Client: Which surface of the target does this minibinder cover?

Consultant: It covers a methionine-rich helix, edged with acidic residues, and the neighboring loops of a putative two-component response regulator protein. All structures and binding effects here are model predictions, with nothing measured.

Client: Here is the target: MKRESTGRRVLVIEDEMMVAMGLEMALEDAGYDVVGPFGRLDQALDAACNERMDVALLDVNVRGEDIFPVADILAARGIPYVFLTGYGRDILPARFGSGRILSKPFQAIQLVAAVRELTA

And the 72-residue starting binder: PSEAERALEAMKRAMGPGSSPSREQREQLRRLARDVRDEAGDDEAERAIRDFADRFYERYLRYYRRYILADR

Here is the predicted structure of the unmutated complex.
Amino acid sequence: MKRESTGRRVLVIEDEMMVAMGLEMALEDAGYDVVGPFGRLDQALDAACNERMDVALLDVNVRGEDIFPVADILAARGIPYVFLTGYGRDILPARFGSGRILSKPFQAIQLVAAVRELTA
Amino acid sequence: PSEAERALEAMKRAMGPGSSPSREQREQLRRLARDVRDEAGDDEAERAIRDFADRFYERYLRYYRRYILADR
């Protein structure tokens, strides 16, 4: 049985194809609409500027490039976001020191809980 | 566990955060998903697995174009 739609849109930035598929499927199963997923920084910048979303999930490293300019755009728009990282906060610039993270590996239930909290 | 159940777990594992399957591993999963979609039975448990494999296979084709072919 599929969950009822929340009407909320989630931007997903993830460069690993299989991980992106898993994120999309988990979010759809929880009733969210996915913007993307996008696997390149130029796509992520365009989406951050031009797409409507309620929350974003941002892999910190996209094909060897840092996601932080995307996070800056989202912050300016007042859109909450979560960094997906294989490392702790130490890789985040100081301006994101209070930013929310999900440390890899994380379970789908942790992902959905974070999104639900930020879109409540 | 059944063949279908093992296939389901393999697909889920490959999509886990931090996963980075090789090209060969991805292609093996694509074939596995196709086989499950085409071969799984129609009882309630097997239908759920077949539906998952169908979703996996269809997304795999779309994502391959988006991530692999578009990158060339």
């Amino acid at each position: 049985m599929k969950r009822e739609s929340t009407g909320r849109r989630v931007l997903v930035i993830e460069d690993e194809m299989m991980v992106a598929m898993g994120l999309e499927m988990a979010l759809e199963d929880a009733g969210y609409d996915v913007v993307g997923p996008f696997g390149r920084l130029d796509q992520a910048l365009d989406a951050a500027c031009n797409e409507r979303m309620d929350v974003a999930l941002l892999d910190v490293n996209v094909r060897g490039e840092d996601i932080f300019p995307v996070a800056d755009i989202l912050a300016a728009r007042g859109i909450p976001y979560v960094f997906l990282t294989g490392y702790g906060r130490d890789i985040l610039p100081a301006r994101f020191g209070s930013g929310r993270i999900l440390s890899k590996p994380f379970q789908a239930i942790q992902l959905v809980a974070a999104v639900r909290e930020l879109t409540a | 566990p059944s063949e279908a159940e093992r296939a389901l777990e393999a697909m889920k594992r490959a999509m886990g955060p931090g996963s980075s399957p090789s090209r060969e591993q991805r292609e093996q999963l694509r074939r596995l998903a196709r086989d499950v979609r085409d071969e799984a039975g129609d009882d309630e448990a097997e239908r759920a697995i077949r539906d998952f494999a169908d979703r996996f296979y269809e997304r795999y084709l779309r994502y391959y174009r988006r991530y692999i072919l578009a990158d060339r």

What does the substitution Y63L do?

Consultant: Predicted affinity rises, and this variant becomes the running best. On the binder's third helix, Tyr63 lies against target Met17, Ala20, Met21 and Pro37 and hydrogen-bonds to Glu24. Leucine keeps only Met17, Met21 and Pro37, while binder Tyr67 gains packing and a backbone hydrogen bond at target Phe38. A few contacts elsewhere lapse, but leucine's particular shape may suit this nonpolar patch and let Tyr67 settle.

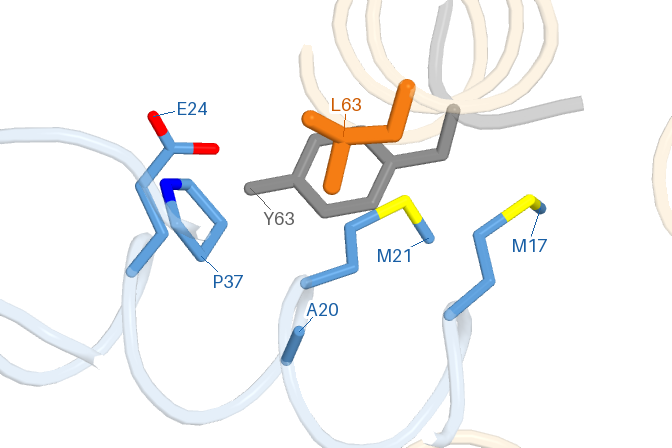
Y63L, with the old side chain gray, the new one orange, and target Met17, Ala20, Met21, Glu24 and Pro37 blue. Each close-up shows one of several predicted models, with close polar atoms joined by dashes; the description keeps to bonds found in a majority of the models.

Client: With Leu63 carried forward, what about S19A+R26K+D71K?

Consultant: The modelled interaction gets far weaker, with no reliable binding pose. In the running best, binder Ser19 grazes the target, Arg26 rests on target Met18, and Asp71, in the tail, forms salt bridges with target Arg40 and Arg63. Lysine at 71 could repel those arginines, though its effect is not isolated.

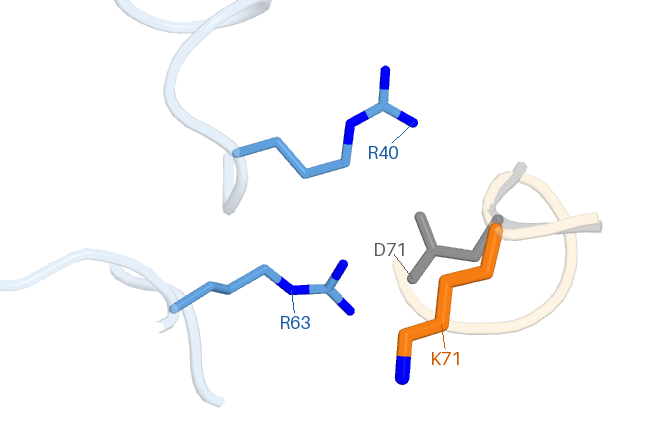
D71K beside target Arg40 and Arg63.

Client: How does S19N+L63M+Y64W fare?

Consultant: It is computed to be highly unfavorable, and the binder's placement becomes uncertain. Binder Ser19 and Tyr64 only brush the target, whereas Leu63 sits on target Met17, Met21 and Pro37. A flexible methionine beside a bulky tryptophan may spoil that fit.

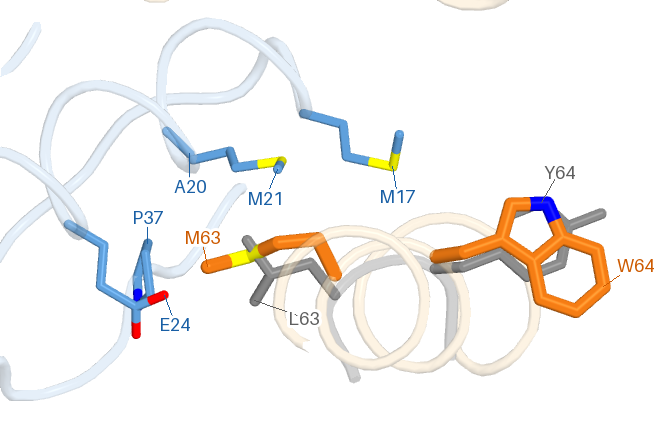
L63M and Y64W near target Met17, Met21 and Pro37.

Client: And R26F+R62K+D71E?

Consultant: Predicted affinity falls steeply. Binder Phe26 adds target Met17 to the existing Met18 contact, and binder Lys62 keeps the salt bridge to target Glu24 while reaching the backbone of Gly36. However, binder Glu71 loses both arginine partners, and binder Ser20 loses its hydrogen bond to target Glu16. Those polar losses may outweigh the gains.

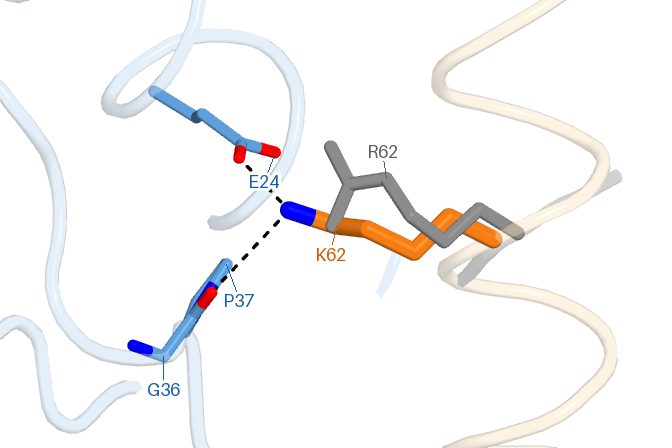
R62K with target Glu24, Gly36 and Pro37.

Client: What happens with R55I+F56S+L63K?

Consultant: The modelled interaction gets much weaker, leaving no trustworthy pose. Binder Arg55 normally lies on target Met25 and pairs with Asp29, while binder Phe56 covers target Met18 and Met21. The variant removes that salt bridge and aromatic cover and puts a charge at Leu63's nonpolar site. Any of these could contribute.

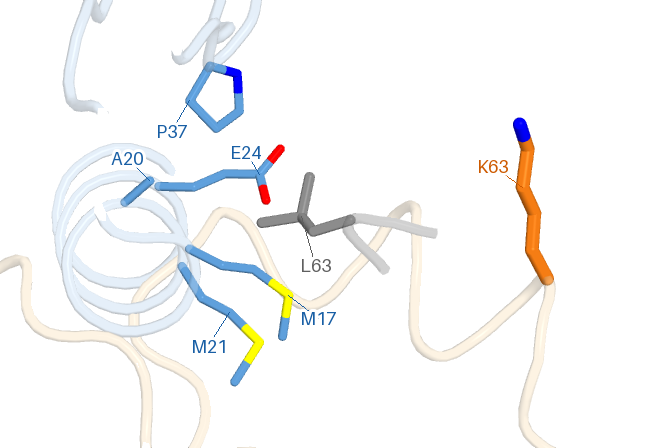
L63K, laid onto the earlier pose, near target Met17, Met21 and Pro37.

Client: What does P1M do alone?

Consultant: It is computed to be strongly unfavorable, with no dependable complex. Pro1, at the binder's amino terminus, makes no lasting target contact, so the contacts do not explain this result.

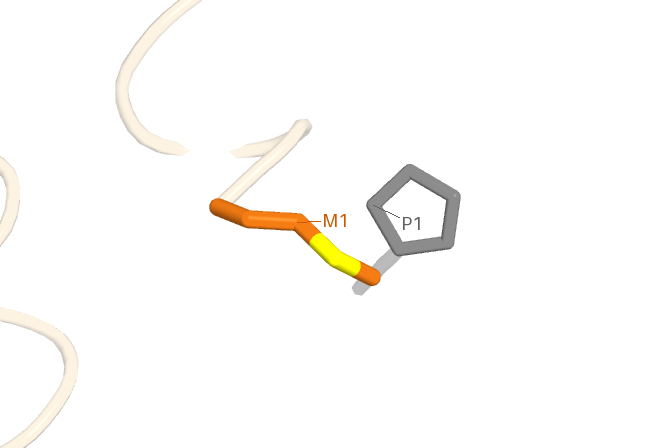
P1M, laid onto the earlier pose, with no target residue close enough to draw.

Client: How about Y67R?

Consultant: Predicted affinity falls sharply, and the pose is unresolved. Tyr67, on the binder's third helix, hydrogen-bonds to the backbone of target Glu14 and Phe38 and nestles among Asp15, Met17, Pro37, Phe38 and Gly39. Arginine can donate hydrogen bonds, but probably cannot replace a rigid ring holding a hydroxyl in position.

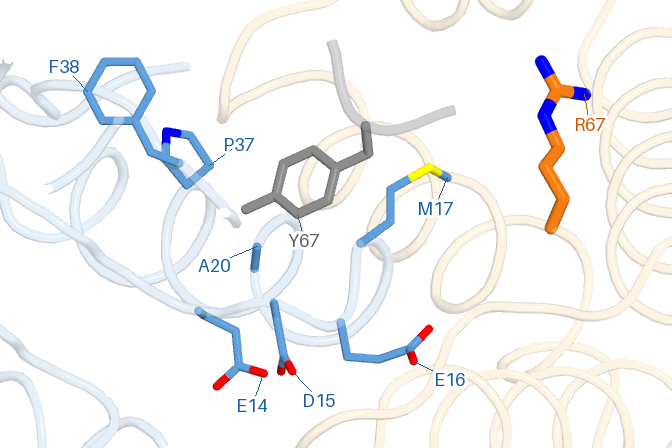
Y67R, laid onto the earlier pose, among target Glu14, Asp15, Met17, Pro37 and Phe38.

Client: And R62Q?

Consultant: Predicted affinity is about unchanged, so the running best keeps Arg62. Glutamine gives up the salt bridge to target Glu24, but binder Arg59 picks up that partner and binder Arg55 gains target Glu28. Neighboring arginines on the third helix seem able to compensate.

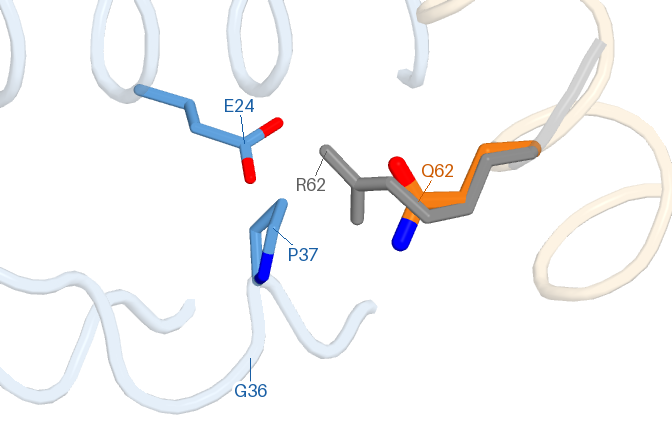
R62Q beside target Glu24, Gly36 and Pro37.

Client: What comes of L63Y+R66H+D71G?

Consultant: The modelled interaction gets weaker. Binder Tyr63 regains its original contacts, while Tyr67 loses its hold on target Phe38. Histidine drops binder Arg66's hydrogen bonds to the backbone of target Gly36 and Pro37, and glycine removes the tail's salt bridges. Restoring tyrosine undoes an earlier predicted gain, but each substitution's share here is unknown.

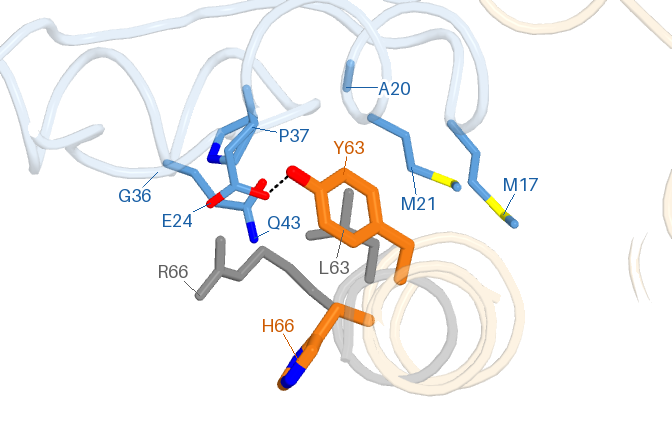
L63Y and R66H with target Met17, Met21, Glu24, Gly36 and Pro37.

Client: What about G18L+S19Y+R66H?

Consultant: This variant is computed to be very unfavorable. In the binder's loop, Leu18 finds a new contact with target Pro105, and Tyr19 merely skims target Met18. Binder His66 again lacks arginine's backbone hydrogen bonds, while binder Tyr67 and Asp71 lose target Phe38 and Arg40, respectively. The added packing appears to be a poor trade for that grip on the target's loop.

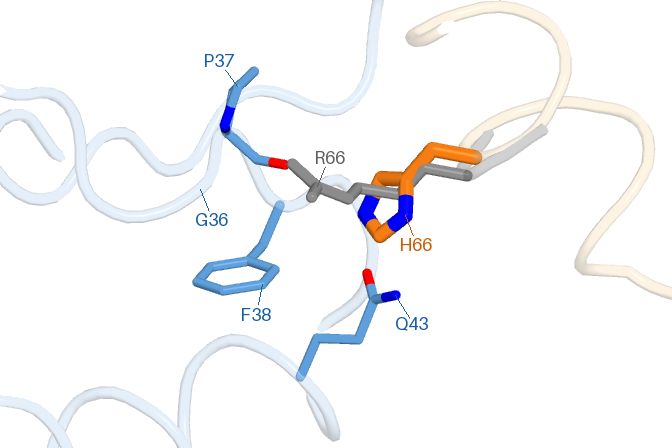
R66H near target Gly36, Pro37, Phe38 and Gln43.

Client: How does R55H+R62K+L63F compare?

Consultant: Predicted affinity falls a long way, and no convincing pose emerges. Histidine, shorter and mostly neutral, is unlikely to keep binder Arg55's salt bridge to target Asp29, and phenylalanine may crowd binder Leu63's site. Lysine preserves the charge facing target Glu24, but the effects cannot be separated.

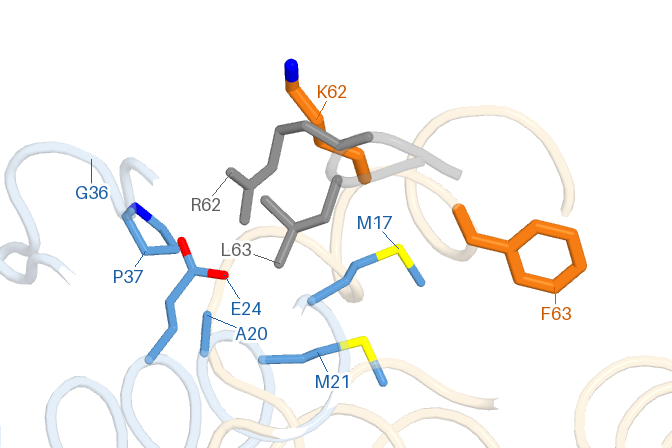
L63F and R62K, laid onto the earlier pose, near target Met17, Met21, Glu24 and Pro37.

Client: And L63I?

Consultant: The modelled interaction gets dramatically weaker, without a reliable pose. Isoleucine matches leucine in size and is similarly nonpolar, but branches closer to the backbone. That suggests the patch formed by target Met17, Met21 and Pro37 selects for shape as well as hydrophobicity.

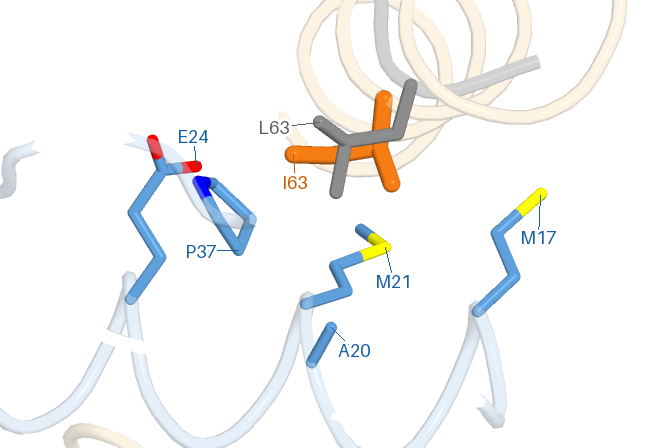
L63I against target Met17, Ala20, Met21, Glu24 and Pro37.

Client: What does A70V do?

Consultant: It is computed to be roughly neutral and is not carried forward. Near the end of the binder's third helix, alanine and valine both just graze target Arg40, so the extra bulk probably has little to engage. Binder Arg55 gains a salt bridge to target Glu28 without evident benefit.

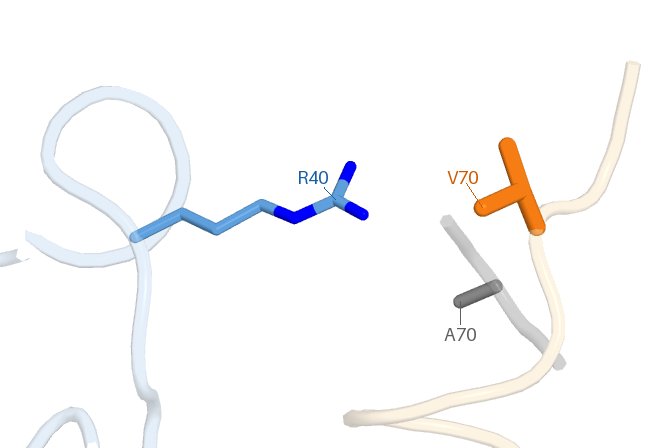
A70V beside target Arg40.

Client: How about A14G+E44A+Y67F?

Consultant: Predicted affinity falls heavily, and the binder cannot be placed with confidence. Binder Ala14 hardly reaches target Met18, and binder Glu44 has no stable target contact. Phenylalanine keeps Tyr67's ring but lacks the hydroxyl for hydrogen bonding to the target backbone. That is a plausible cause, although glycine could also loosen the binder's first helix.

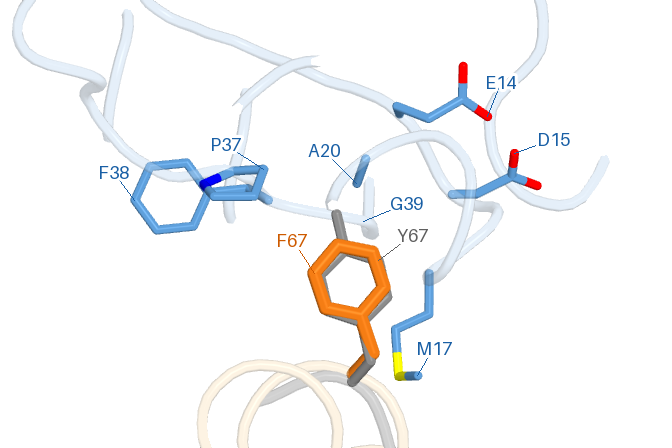
Y67F among target Glu14, Asp15, Met17, Phe38 and Gly39.

Client: What happens with M15T+R59V+Y60F?

Consultant: It is computed to be severely unfavorable, with no settled pose. Met15, on the binder's first helix, covers target Met21, Gly22 and Met25. Binder Arg59 lies along the same methionines and pairs with target Glu28, while binder Tyr60 meets target Met17 and Met18. Short, branched threonine and valine may fail to span this surface, and both suit helices less well.

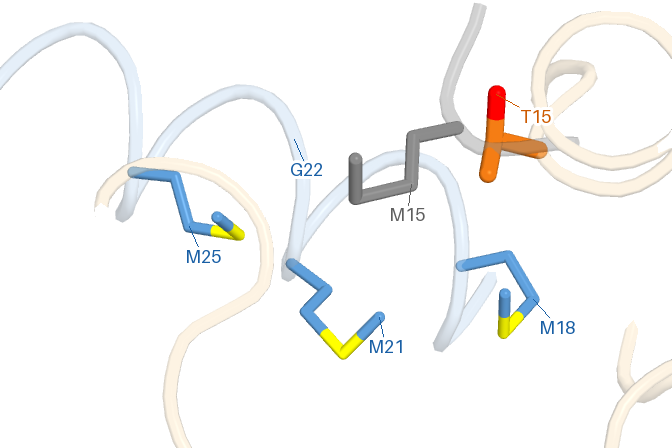
M15T, laid onto the earlier pose, facing target Met18, Met21, Gly22 and Met25.

Client: And Y67K?

Consultant: The modelled interaction gets far weaker, and the pose is again uncertain. Like arginine, lysine puts a flexible, positive chain where tyrosine bridges the backbone of target Glu14 and Phe38. Together, the two single substitutions suggest that length and hydrogen-bond donors are not enough here.

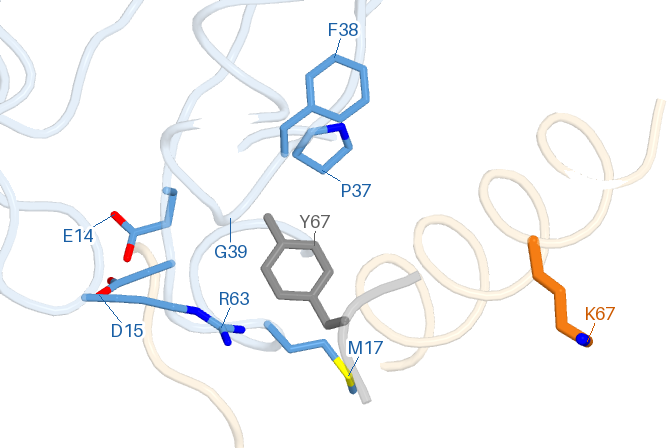
Y67K, laid onto the earlier pose, near target Glu14, Asp15, Met17 and Phe38.

Client: What about G16D+R23L+R26K?

Consultant: Predicted affinity rises, and all three substitutions join Leu63 in the running best. On the binder's second helix, Arg26 contacts only target Met18, whereas Lys26 adds target Met17 and a salt bridge to Glu16, which loses its hydrogen bond to binder Ser20. Binder Met15 and Arg59 regain target Met18 and Glu24, respectively. Binder position 16 still only brushes target Val19, and position 23 stays out of contact. Lys26 is the tempting explanation, but it is never tested alone and also occurs in the much weaker-modelled S19A+R26K+D71K.

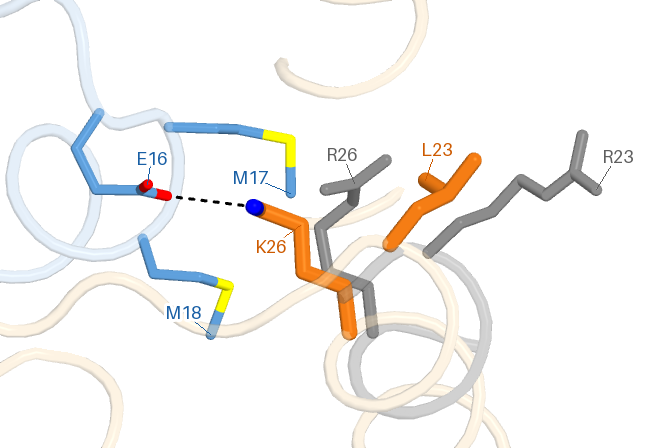
R26K and R23L with target Glu16, Met17 and Met18.

Client: On that background, what does D71W do?

Consultant: It is computed to be deeply unfavorable, yielding no credible pose. Binder Asp71 pairs with target Arg40 in the running best. Tryptophan removes the charge and adds bulk, which probably suits this basic patch poorly.

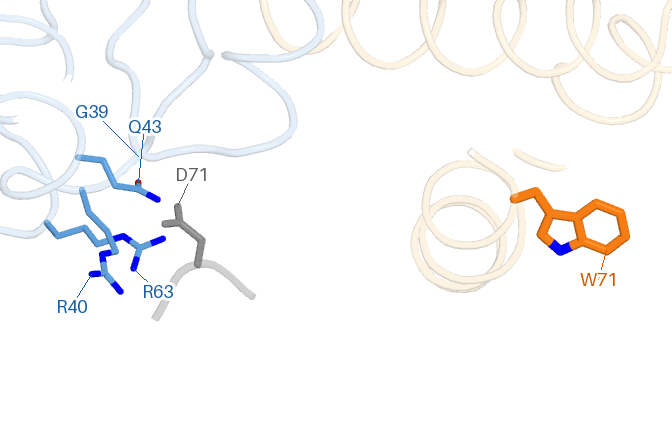
D71W, laid onto the earlier pose, near target Gly39, Arg40, Gln43 and Arg63.

Client: And D16N+S20V+D71V?

Consultant: Predicted affinity falls greatly, with the placement left in doubt. Binder Asp16 and Ser20 make only glancing contact with target Val19 and Glu16, respectively, while valine at 71 cannot form the salt bridge to target Arg40. This fits a preference for aspartate there, although the other substitutions could alter the binder's loop.

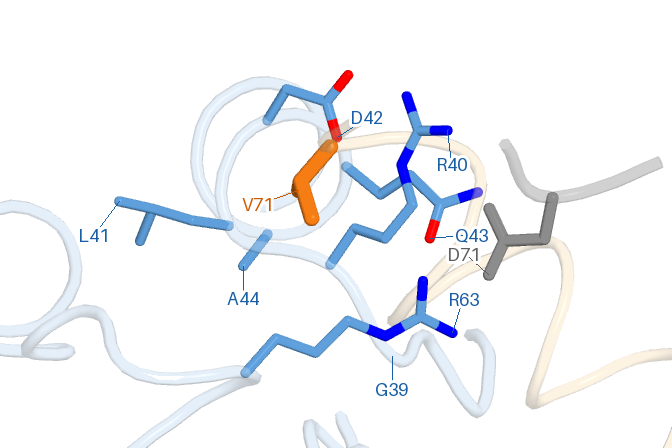
D71V, laid onto the earlier pose, near target Gly39, Arg40, Gln43 and Arg63.

Client: Which design is best overall?

Consultant: The one carrying G16D+R23L+R26K+Y63L. Its interface is confidently modelled, and its predicted affinity is far above that of the start.

Its sequence is: PSEAERALEAMKRAMDPGSSPSLEQKEQLRRLARDVRDEAGDDEAERAIRDFADRFYERYLRLYRRYILADR

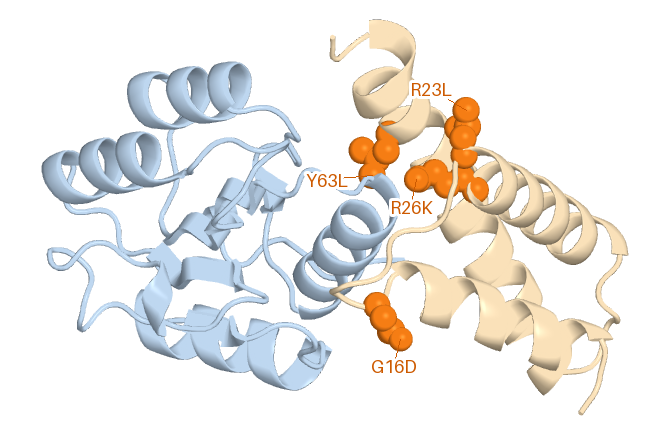
The final complex, with the target pale blue, the binder pale orange and the side chains that differ from the start as orange spheres.

Client: So what does this target want from a binder?

Consultant: The predictions favor nonpolar cover over target Met17, Met18, Met21 and Met25, supplied by binder Met15, Phe52, Phe56, Tyr60 and Leu63. The evidence is clearest at 63, where leucine is preferred over both tyrosine and isoleucine. Along the target's loops, they favor binder Tyr67 and probably Arg66 for backbone hydrogen bonds, with a short, acidic Asp71 facing target Arg40.

Around the acidic rim they favor positive side chains: binder Lys26 toward target Glu16, and binder Arg55, Arg59 and Arg62 toward target Glu24, Glu28 and Asp29, although 62 tolerates glutamine. They argue against flexible, positive residues at binder position 67, replacing Asp71, and shortening the side chains over the methionines, though that last point rests on combined substitutions.